# Substitutions in a Nanobody Against Bacterial Hydroxypyruvate Isomerase

## Starting design

The target was hydroxypyruvate isomerase from Bacteria, an enzyme that interconverts hydroxypyruvate and tartronate semialdehyde.

Target sequence: MTGKLKPSVCIDAVFGDLSVTDAVKRVHDTGIDAFEFWGWWDKDLAEIKRARDDHNMAISACCTKFVSLVDPAVRSDYLNGLEESIAAAKDLDCHTLISQVGDFRKGVPRAEQHDALVDGLTAAAALLEGTDITLVIEPLNELVDHAGYYLIHSDEAFQIVDKVNSPNVRVVFDIYHQQISEGHLIERITSGIDRIGHFHAAGNPGRHELDRGEIHYPSVFAAIAETNYQGYVGLEYWPVEPAEVGLNRIKTWFE

The binder was a nanobody, numbered sequentially along its chain.

Starting sequence: QVQLQESGGGLVQPGGSLRLSCAASGSVSGLIYMGWYRQTPGNQRELVATISPYDYERYADSLKGRFTISRENAENTVYLQMNSLKPEDTAIYYCKYTSISYSDYLEHYWGQGTQVTVSS

Predicted starting complex, target first:
């Protein structure tokens, strides 16, 4: 069977100048059936649900509240924000929550911070038990976008989710970030695919349309399509041309 | 704290022109959109035009062809040229800058607004 990937459009990135209502309509008009966004707390949930229902769309992902998870001192705040985010996700019929993990803590041994992440995510997994929601932690690049961020490499992310050992905790593999941080994309993706619950994609350099720059997305997507991955690929980029034009140009890569 | 200040509003005859400008009091890190919105009494703010740092422009459909957004690269200043003005263009016009934070969420900065009145 030829694999078929499911695109999703991050409306905060691709249509961040529009209202949710107008952005979701634009996504629908390109023939893409899913959208995602970052903060649920800075949006009107009723508007989101109306836009979803008006166009028969899926909501592929949104974020947890941004609290550091590498710092045990604020773990209770992280878990409280997660409880709120789980409630919002249930209300939205959204099954993926994206979590950052926080900045590297200077003066603290790295192994201690790794263990703090495992412990915090184990507590998070307990909150998610029995739900159909997956929490995905996100490695990010420190060279261009997130100087000082803790979780940079996919191997460490995979080790963490293996130690947590919960079906509700996975990784979002942001292909743009991991190209910058480590490269070797197809091998890392295919060898780690069982630990990946979501993808993000953008061109590099510039974080623009996927057919701009050095990443050969047709090859990367073909490799993902040969796996058993059934989730979404989130398009999370800054347009340099009309967004509908860029989305239509790459849409066939998901077929 | 970055503050936005609009200028260029006022009273104009139908068919006339105005040029709005928006200046920031300081640098806005992570800037991804600059734009103009307008509001009439009893209604929500509506998009007029936006421009990205890469000069991608978006306009409300009803205003395309009459209004032009532009920017000055070095100063992060945004302009709205309004031509062929009609009484229905009477509104408070707001400048908005949108930036991305380190934590990947949108920060929105609004000006205080400038009144545009097109006499009947």
């Amino acid at each position: 069977m030829t694999g078929k990937l499911k695109p999703s459009v991050c409306i905060d990135a691709v249509f961040g100048d529009l209202s949710v209502t107008d952005a979701v309509k634009r996504v629908h008009d390109t023939g893409i059936d899913a959208f995602e966004f970052w903060g649920w707390w800075d949006k009107d949930l009723a508007e989101i649900k109306r836009a979803r229902d008006d166009h028969n769309m899926a909501i592929s992902a949104c974020c947890t509240k941004f609290v550091s998870l590498v710092d045990p001192a604020v773990r209770s705040d992280y878990l409280n924000g997660l409880e709120e985010s789980i409630a919002a996700a249930k209300d939205l019929d959204c099954h993926t929550l994206i979590s950052q993990v926080g900045d590297f803590r200077k003066g603290v041994p790295r192994a201690e911070q790794h263990d703090a992440l495992v412990d915090g995510l184990t507590a998070a997994a307990a909150l998610l038990e029995g739900t159909d929601i997956t929490l995905v932690i996100e490695p990010l690049n420190e060279l261009v976008d997130h100087a000082g961020y803790y979780l940079i490499h996919s191997d460490e992310a995979f080790q963490i989710v293996d130690k947590v050992n919960s079906p509700n905790v996975r990784v979002v593999f942001d292909i743009y970030h991991q190209q910058i941080s480590e490269g070797h994309l197809i091998e890392r993706i295919t060898s780690g695919i069982d630990r990946i619950g979501h993808f993000h994609a953008a061109g590099n350099p510039g974080r623009h349309e996927l057919d701009r720059g050095e990443i050969h997305y047709p090859s990367v997507f073909a490799a993902i399509a040969e796996t058993n991955y059934q989730g979404y690929v989130g398009l999370e980029y800054w347009p340099v041309e009309p967004a509908e034009v860029g989305l239509n140009r790459i849409k066939t890569w998901f077929e | 704290q970055v503050q936005l200040q609009e200028s260029g509003g006022g009273l104009v005859q139908p068919g006339g022109s105005l040029r709005l400008s928006c200046a920031a009091s300081g640098s806005v890190s992570g800037l991804i959109y600059m734009g103009w919105y307008r509001q009439t009494p009893g209604n929500q703010r509506e998009l007029v035009a936006t421009i990205s740092p890469y000069d991608y422009e978006r306009y409300a459909d009803s205003l395309k062809g009459r209004f032009t957004i532009s920017r000055e690269n070095a100063e992060n200043t945004v302009y709205l040229q309004m031509n062929s003005l009609k009484p229905e263009d009477t509104a408070i016009y707001y400048c908005k800058y949108t930036s991305i934070s380190y934590s990947d969420y949108l920060e929105h900065y609004w000006g205080q607004g400038t009144q545009v009145t097109v006499s009947s």

Structures and outcomes alike were computed, not measured: the effect of each substitution was read from how a structure prediction model judged the interface.

In the starting model, the binder's CDR1 and CDR2 lay over two parts of the target. Tyr33, Thr50 and Arg58 met the loop around target Asp17, with Arg58 forming a salt bridge to it, while Ile32, Tyr54 and Tyr56 reached the stretch from target Trp238 to Pro242. CDR3 covered target Trp38, Phe66, Asp103 and His146. Each design below was built on the best one so far, called the incumbent.

## Y102R

Y102R was expected to improve binding plainly over the starting design, and it became the incumbent. Tyr102, in CDR3, had hydrogen-bonded to target Asp103 and to the backbone of His146 and Ala147. Arg102 kept the side-chain bonds to that backbone and formed a salt bridge with Asp103. Placing a positive charge beside an acidic residue probably accounts for the gain, although binder Asp104 lost its hydrogen bond to His146.

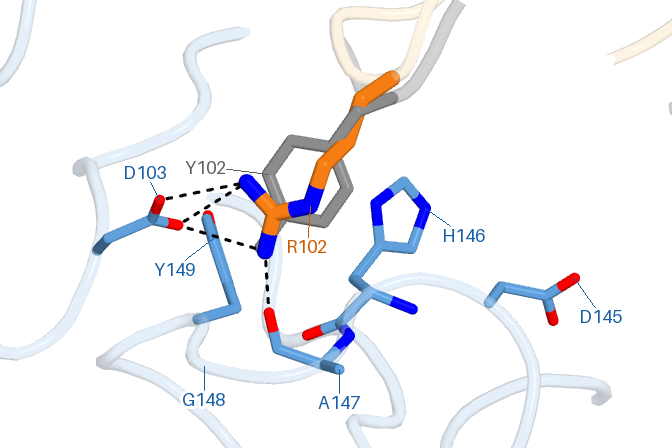
Y102R with target residues Asp103, Asp145, His146, Ala147, Gly148 and Tyr149; the old side chain is gray, the new one orange and the target blue. These views use one predicted model apiece and draw its polar contacts as dashes; a bond that most other predictions lack is treated as absent in the text.

## T50N and Y56I

T50N and Y56I, both in CDR2, together rendered the modelled binder far less sticky toward the target, and the incumbent stayed. Thr50 had hydrogen-bonded to target Asp17, and Tyr56 had lain along Pro239, Val240, Glu241 and Pro242. The model could not place the new interface with confidence, so no replacement contacts can be read. Ile56 gave up an aromatic ring and Asn50 altered a polar contact, but the pair does not show which change mattered.

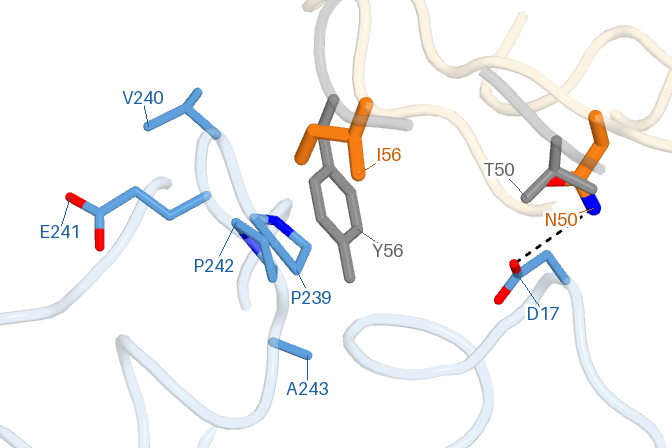
T50N and Y56I with target residues Asp17, Pro239, Val240, Glu241, Pro242 and Ala243.

## Y56V and S103N

Y56V in CDR2 and S103N in CDR3 were, on the model's reading, a plain gain for binding, and both were carried forward. Val56 touched only target Val240 and Glu241, fewer residues than Tyr56 had reached. Asn103 stayed against Phe66, as Ser103 had. Arg102 also lost its side-chain hydrogen bond to the backbone of His146. The listed contacts therefore do not explain the improvement, and it cannot be assigned to either substitution.

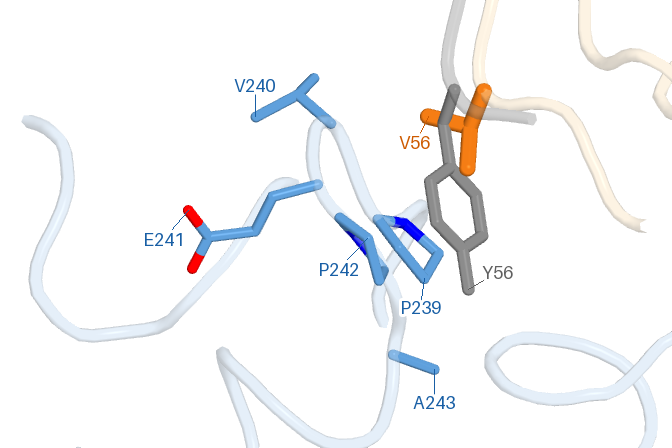
Y56V with target residues Pro239, Val240, Glu241, Pro242 and Ala243.

## I32V

Once I32V was introduced in CDR1, the predicted interaction strengthened plainly, and Val32 joined the incumbent. Ile32 had rested against target Trp238; the smaller Val32 held no steady contact. Neighbouring Leu31 took over at Trp238, and Val56 regained Pro242. Against that, Arg58 lost its packing against Asp17, and Asp104 lost a hydrogen bond to target Gln100. A nonpolar side chain still covered Trp238, which may be why the smaller residue was tolerated, but the mixed contacts do not account for a gain.

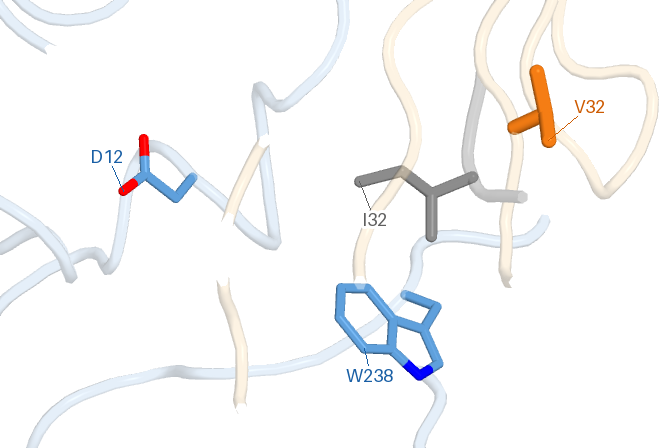
I32V with target residues Asp12 and Trp238.

## V56D and Y105W

V56D in CDR2 and Y105W in CDR3 together weakened the modelled interface severely, and the incumbent was retained. Val56 had sat against target Val240, Glu241 and Pro242, and Tyr105 against Phe66. No confident placement emerged for the pair. Asp56 would put a negative charge near Glu241, a likely source of repulsion, but the bulkier Trp105 could equally have contributed.

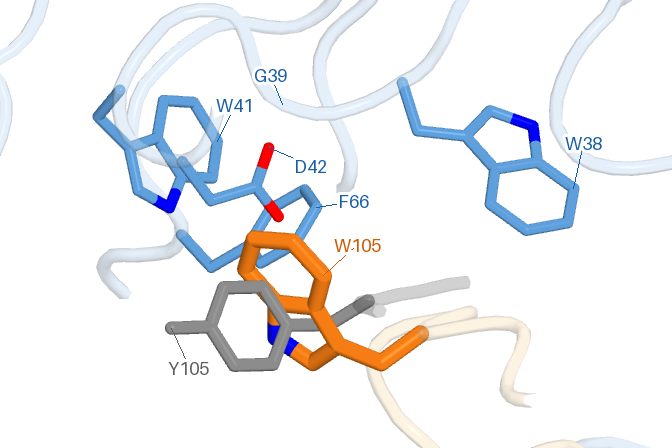
Y105W with target residues Trp38, Gly39, Trp41, Asp42 and Phe66.

## L31K and L106F

L31K in CDR1 and L106F in CDR3 were together likely a large setback by the model's estimate, and neither was kept. Leu31 had covered target Trp238, while Leu106 had fitted against Asp12 and Trp38. The new interface could not be placed confidently. Lys31 would trade a nonpolar side chain for a charged one beside a tryptophan, and Phe106 is larger than leucine; either might have caused the loss.

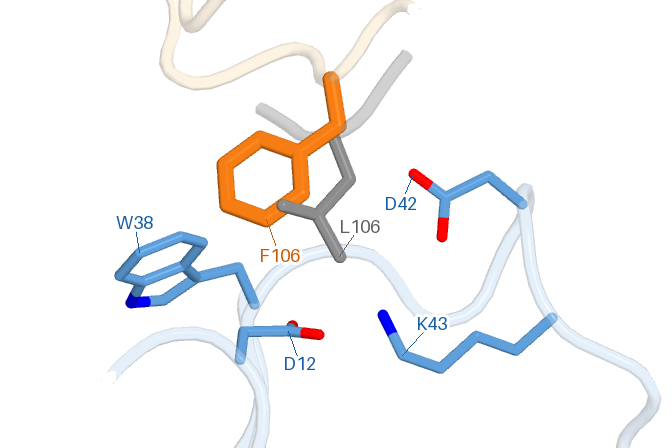
L106F with target residues Asp12, Trp38, Asp42 and Lys43.

## Y33L

Y33L, in CDR1, was expected to weaken binding greatly, so Tyr33 remained. That tyrosine had hydrogen-bonded to the backbone of target Ala13 and lain against Gly16 and Asp17. Leucine has neither a hydroxyl nor an aromatic ring, and losing one or both probably hurt. The model gave no trustworthy placement from which to tell more.

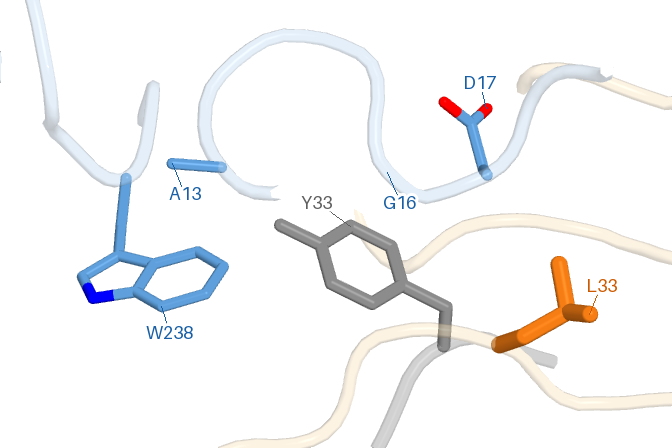
Y33L with target residues Ala13, Gly16, Asp17 and Trp238.

## Y33F

Y33F was tried on the same incumbent, and it too rendered the modelled binder far less sticky toward the target; Tyr33 stayed. Phenylalanine keeps the ring and removes only the hydroxyl, which had supplied the hydrogen bond to the backbone of target Ala13. In this background, the ring alone was apparently not enough. The interface was again placed without confidence, so its remaining contacts are unknown.

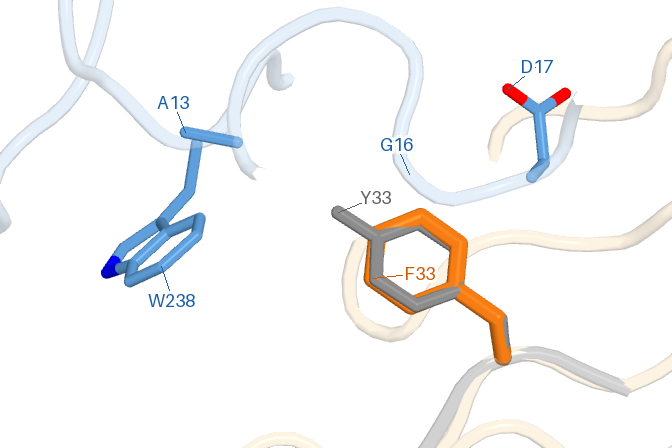
Y33F laid onto the earlier design's pose, with target residues Ala13, Gly16, Asp17 and Trp238.

## R58H and Y105F

R58H in CDR2 and Y105F in CDR3 were together a heavy predicted loss for binding, and the incumbent held. Arg58 had formed salt bridges with target Asp17 and Glu244 and rested on Leu18. His58 kept only a hydrogen bond to Asp17. Phe105 still met Phe66, as Tyr105 had. The contacts point toward the lost salt bridges, though this pair alone does not separate the two substitutions.

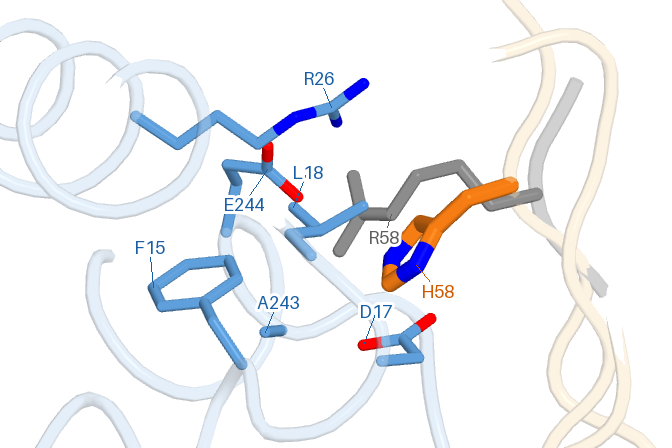
R58H with target residues Phe15, Asp17, Leu18, Arg26, Ala243 and Glu244.

## Y33N

Once Y33N was introduced, the predicted interaction weakened drastically, and Tyr33 was again retained. The binder shifted on the target, and Asn33 found no steady contact. Thr50 lost target Asp17 and Leu31 lost Trp238, while Tyr54 picked up hydrogen bonds to Asp145 and Arg207. Those new bonds evidently did not compensate. Asparagine is small and polar, and probably could not replace the aromatic surface of tyrosine.

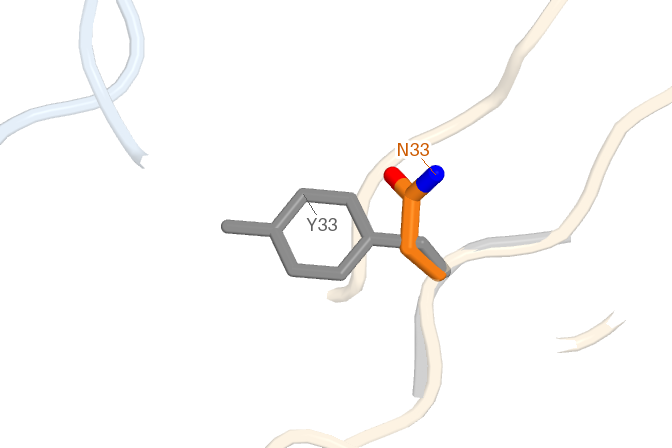
Y33N, with the old binder laid onto the new pose; no target residue is close enough to be drawn.

## R58Y

R58Y weakened the modelled interface with the target severely, so Arg58 stayed. Here the position was changed alone. Tyrosine carries no positive charge and cannot form the salt bridges that Arg58 had made with target Asp17 and Glu244, which likely explains the loss. The new placement was too uncertain to show what Tyr58 did instead.

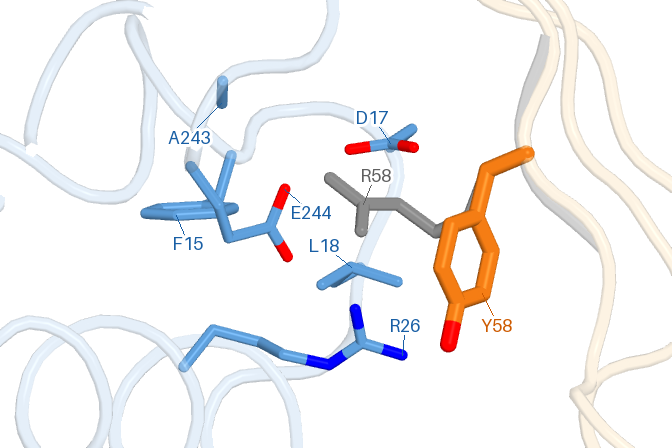
R58Y laid onto the earlier design's pose, with target residues Phe15, Asp17, Leu18, Arg26, Ala243 and Glu244.

## Y33F and I100R

Y33F in CDR1 and I100R in CDR3 were together likely a plain improvement, as modelled, and both entered the incumbent. Phe33 kept its contacts with target Gly16 and Asp17 but lost the hydrogen bond to Ala13. Arg100 stayed against Trp38 and Trp238, as Ile100 had, and added a salt bridge with Asp145, despite lying near the like-charged Arg207. Since Y33F alone had fared far worse on the same background, the gain seems to depend on Arg100, which was not tested by itself.

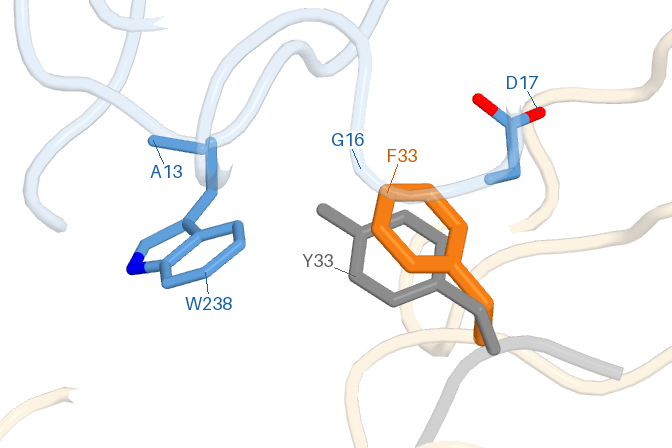
Y33F with target residues Ala13, Gly16, Asp17 and Trp238.

## S29D and Y54E

S29D in CDR1 and Y54E in CDR2 were expected to leave binding about as it was, and the incumbent was unchanged. Neither Ser29 nor Asp29 held a steady contact. Glu54 rested against target His208 and Val240, just as Tyr54 had, which fits the flat outcome.

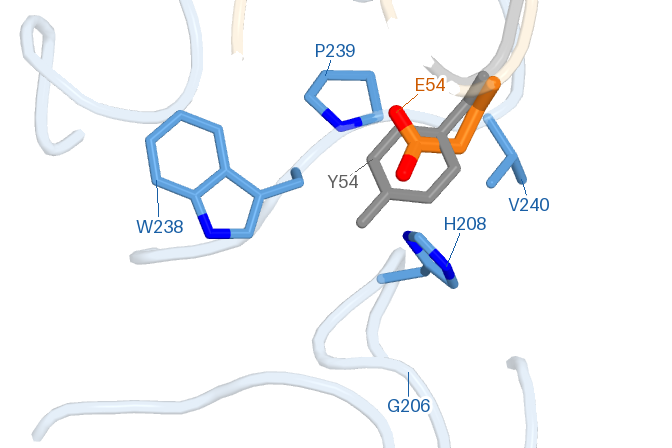
Y54E with target residues Gly206, His208, Trp238, Pro239 and Val240.

## V56Y and L106T

V56Y in CDR2 and L106T in CDR3 together rendered the modelled binder far less sticky toward the target, and both were set aside. Tyr56 gained target Pro242 beside Val240 and Glu241. Thr106 kept Trp38 and hydrogen-bonded to the backbone of Asp12, but offered less nonpolar surface than leucine. That may have cost binding, yet the return of tyrosine at position 56 could be responsible too.

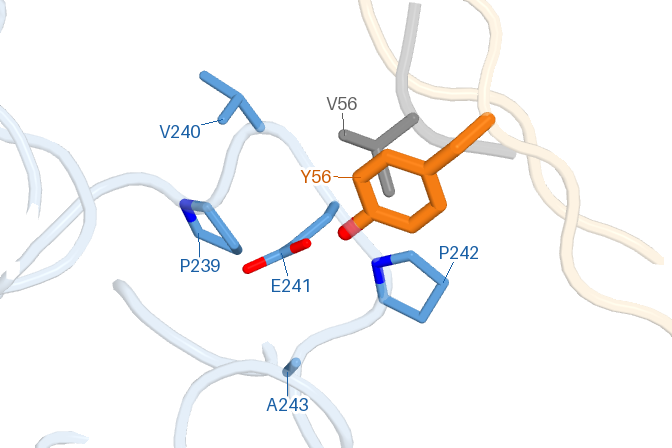
V56Y with target residues Pro239, Val240, Glu241, Pro242 and Ala243.

## Y54E and H108N

Y54E in CDR2 and H108N in CDR3 were, by the model's account, a non-event for binding, and the incumbent stood. Glu54 again matched Tyr54 against target His208 and Val240. Position 108 had no steady contact before or after, so little change would be expected from it.

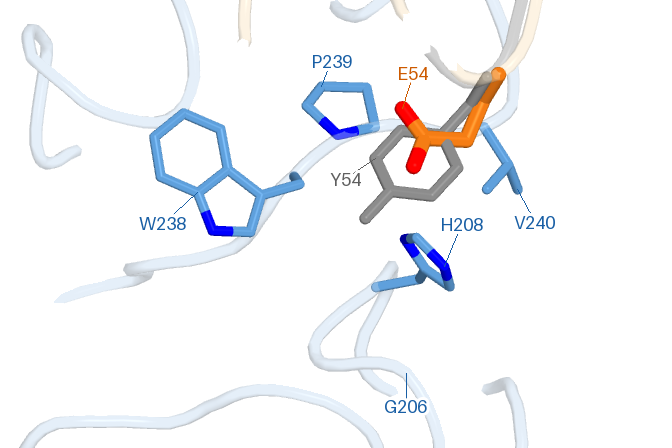
Y54E with target residues Gly206, His208, Trp238, Pro239 and Val240.

## Final design

The overall best was the design that introduced Y33F and I100R, on top of Y102R, Y56V, S103N and I32V. It was predicted to bind far better than the starting design, with a confidently modelled interface.

Final sequence: QVQLQESGGGLVQPGGSLRLSCAASGSVSGLVFMGWYRQTPGNQRELVATISPYDVERYADSLKGRFTISRENAENTVYLQMNSLKPEDTAIYYCKYTSRSRNDYLEHYWGQGTQVTVSS

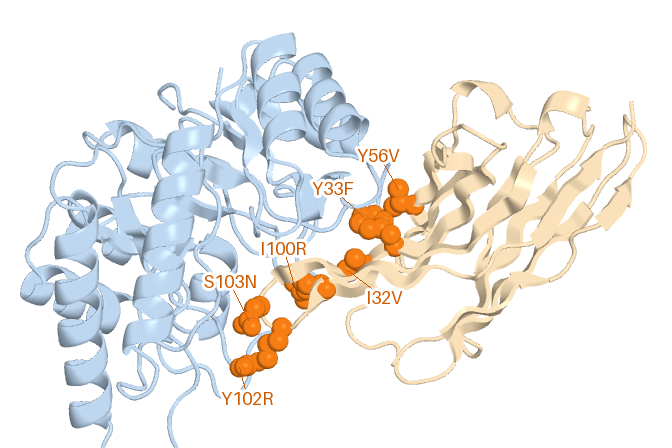
The whole final complex, with the target pale blue, the binder pale orange and the side chains that differ from the start as orange spheres.

## What this target wants from a binder

The predictions favored positive charge where the target is acidic. Arg58 faced target Asp17 and Glu244, and both replacements tried there came with large losses, one of them on its own. Arg102 paired with Asp103, and Arg100 with Asp145, although Arg100 was tested only alongside Phe33.

Position 33 called for an aromatic side chain against Gly16 and Asp17. Leucine and asparagine fared far worse, and phenylalanine succeeded only together with Arg100. Thr50 also served Asp17; its one replacement, asparagine, failed in a pair.

Nonpolar side chains suited the tryptophans: Val32 near Trp238 and Leu106 near Trp38. Phenylalanine and threonine at position 106 both accompanied large losses, always with a second substitution. Valine was the best-supported choice at position 56, where isoleucine, aspartate and a return to tyrosine each appeared in failed pairs. Tyr105 was best left alone on similarly shared evidence.

Position 54 accepted tyrosine or glutamate with little predicted difference. The predictions advise against giving up Arg58, placing a small polar residue at position 33, or adding negative charge near Glu241, the last with less certainty.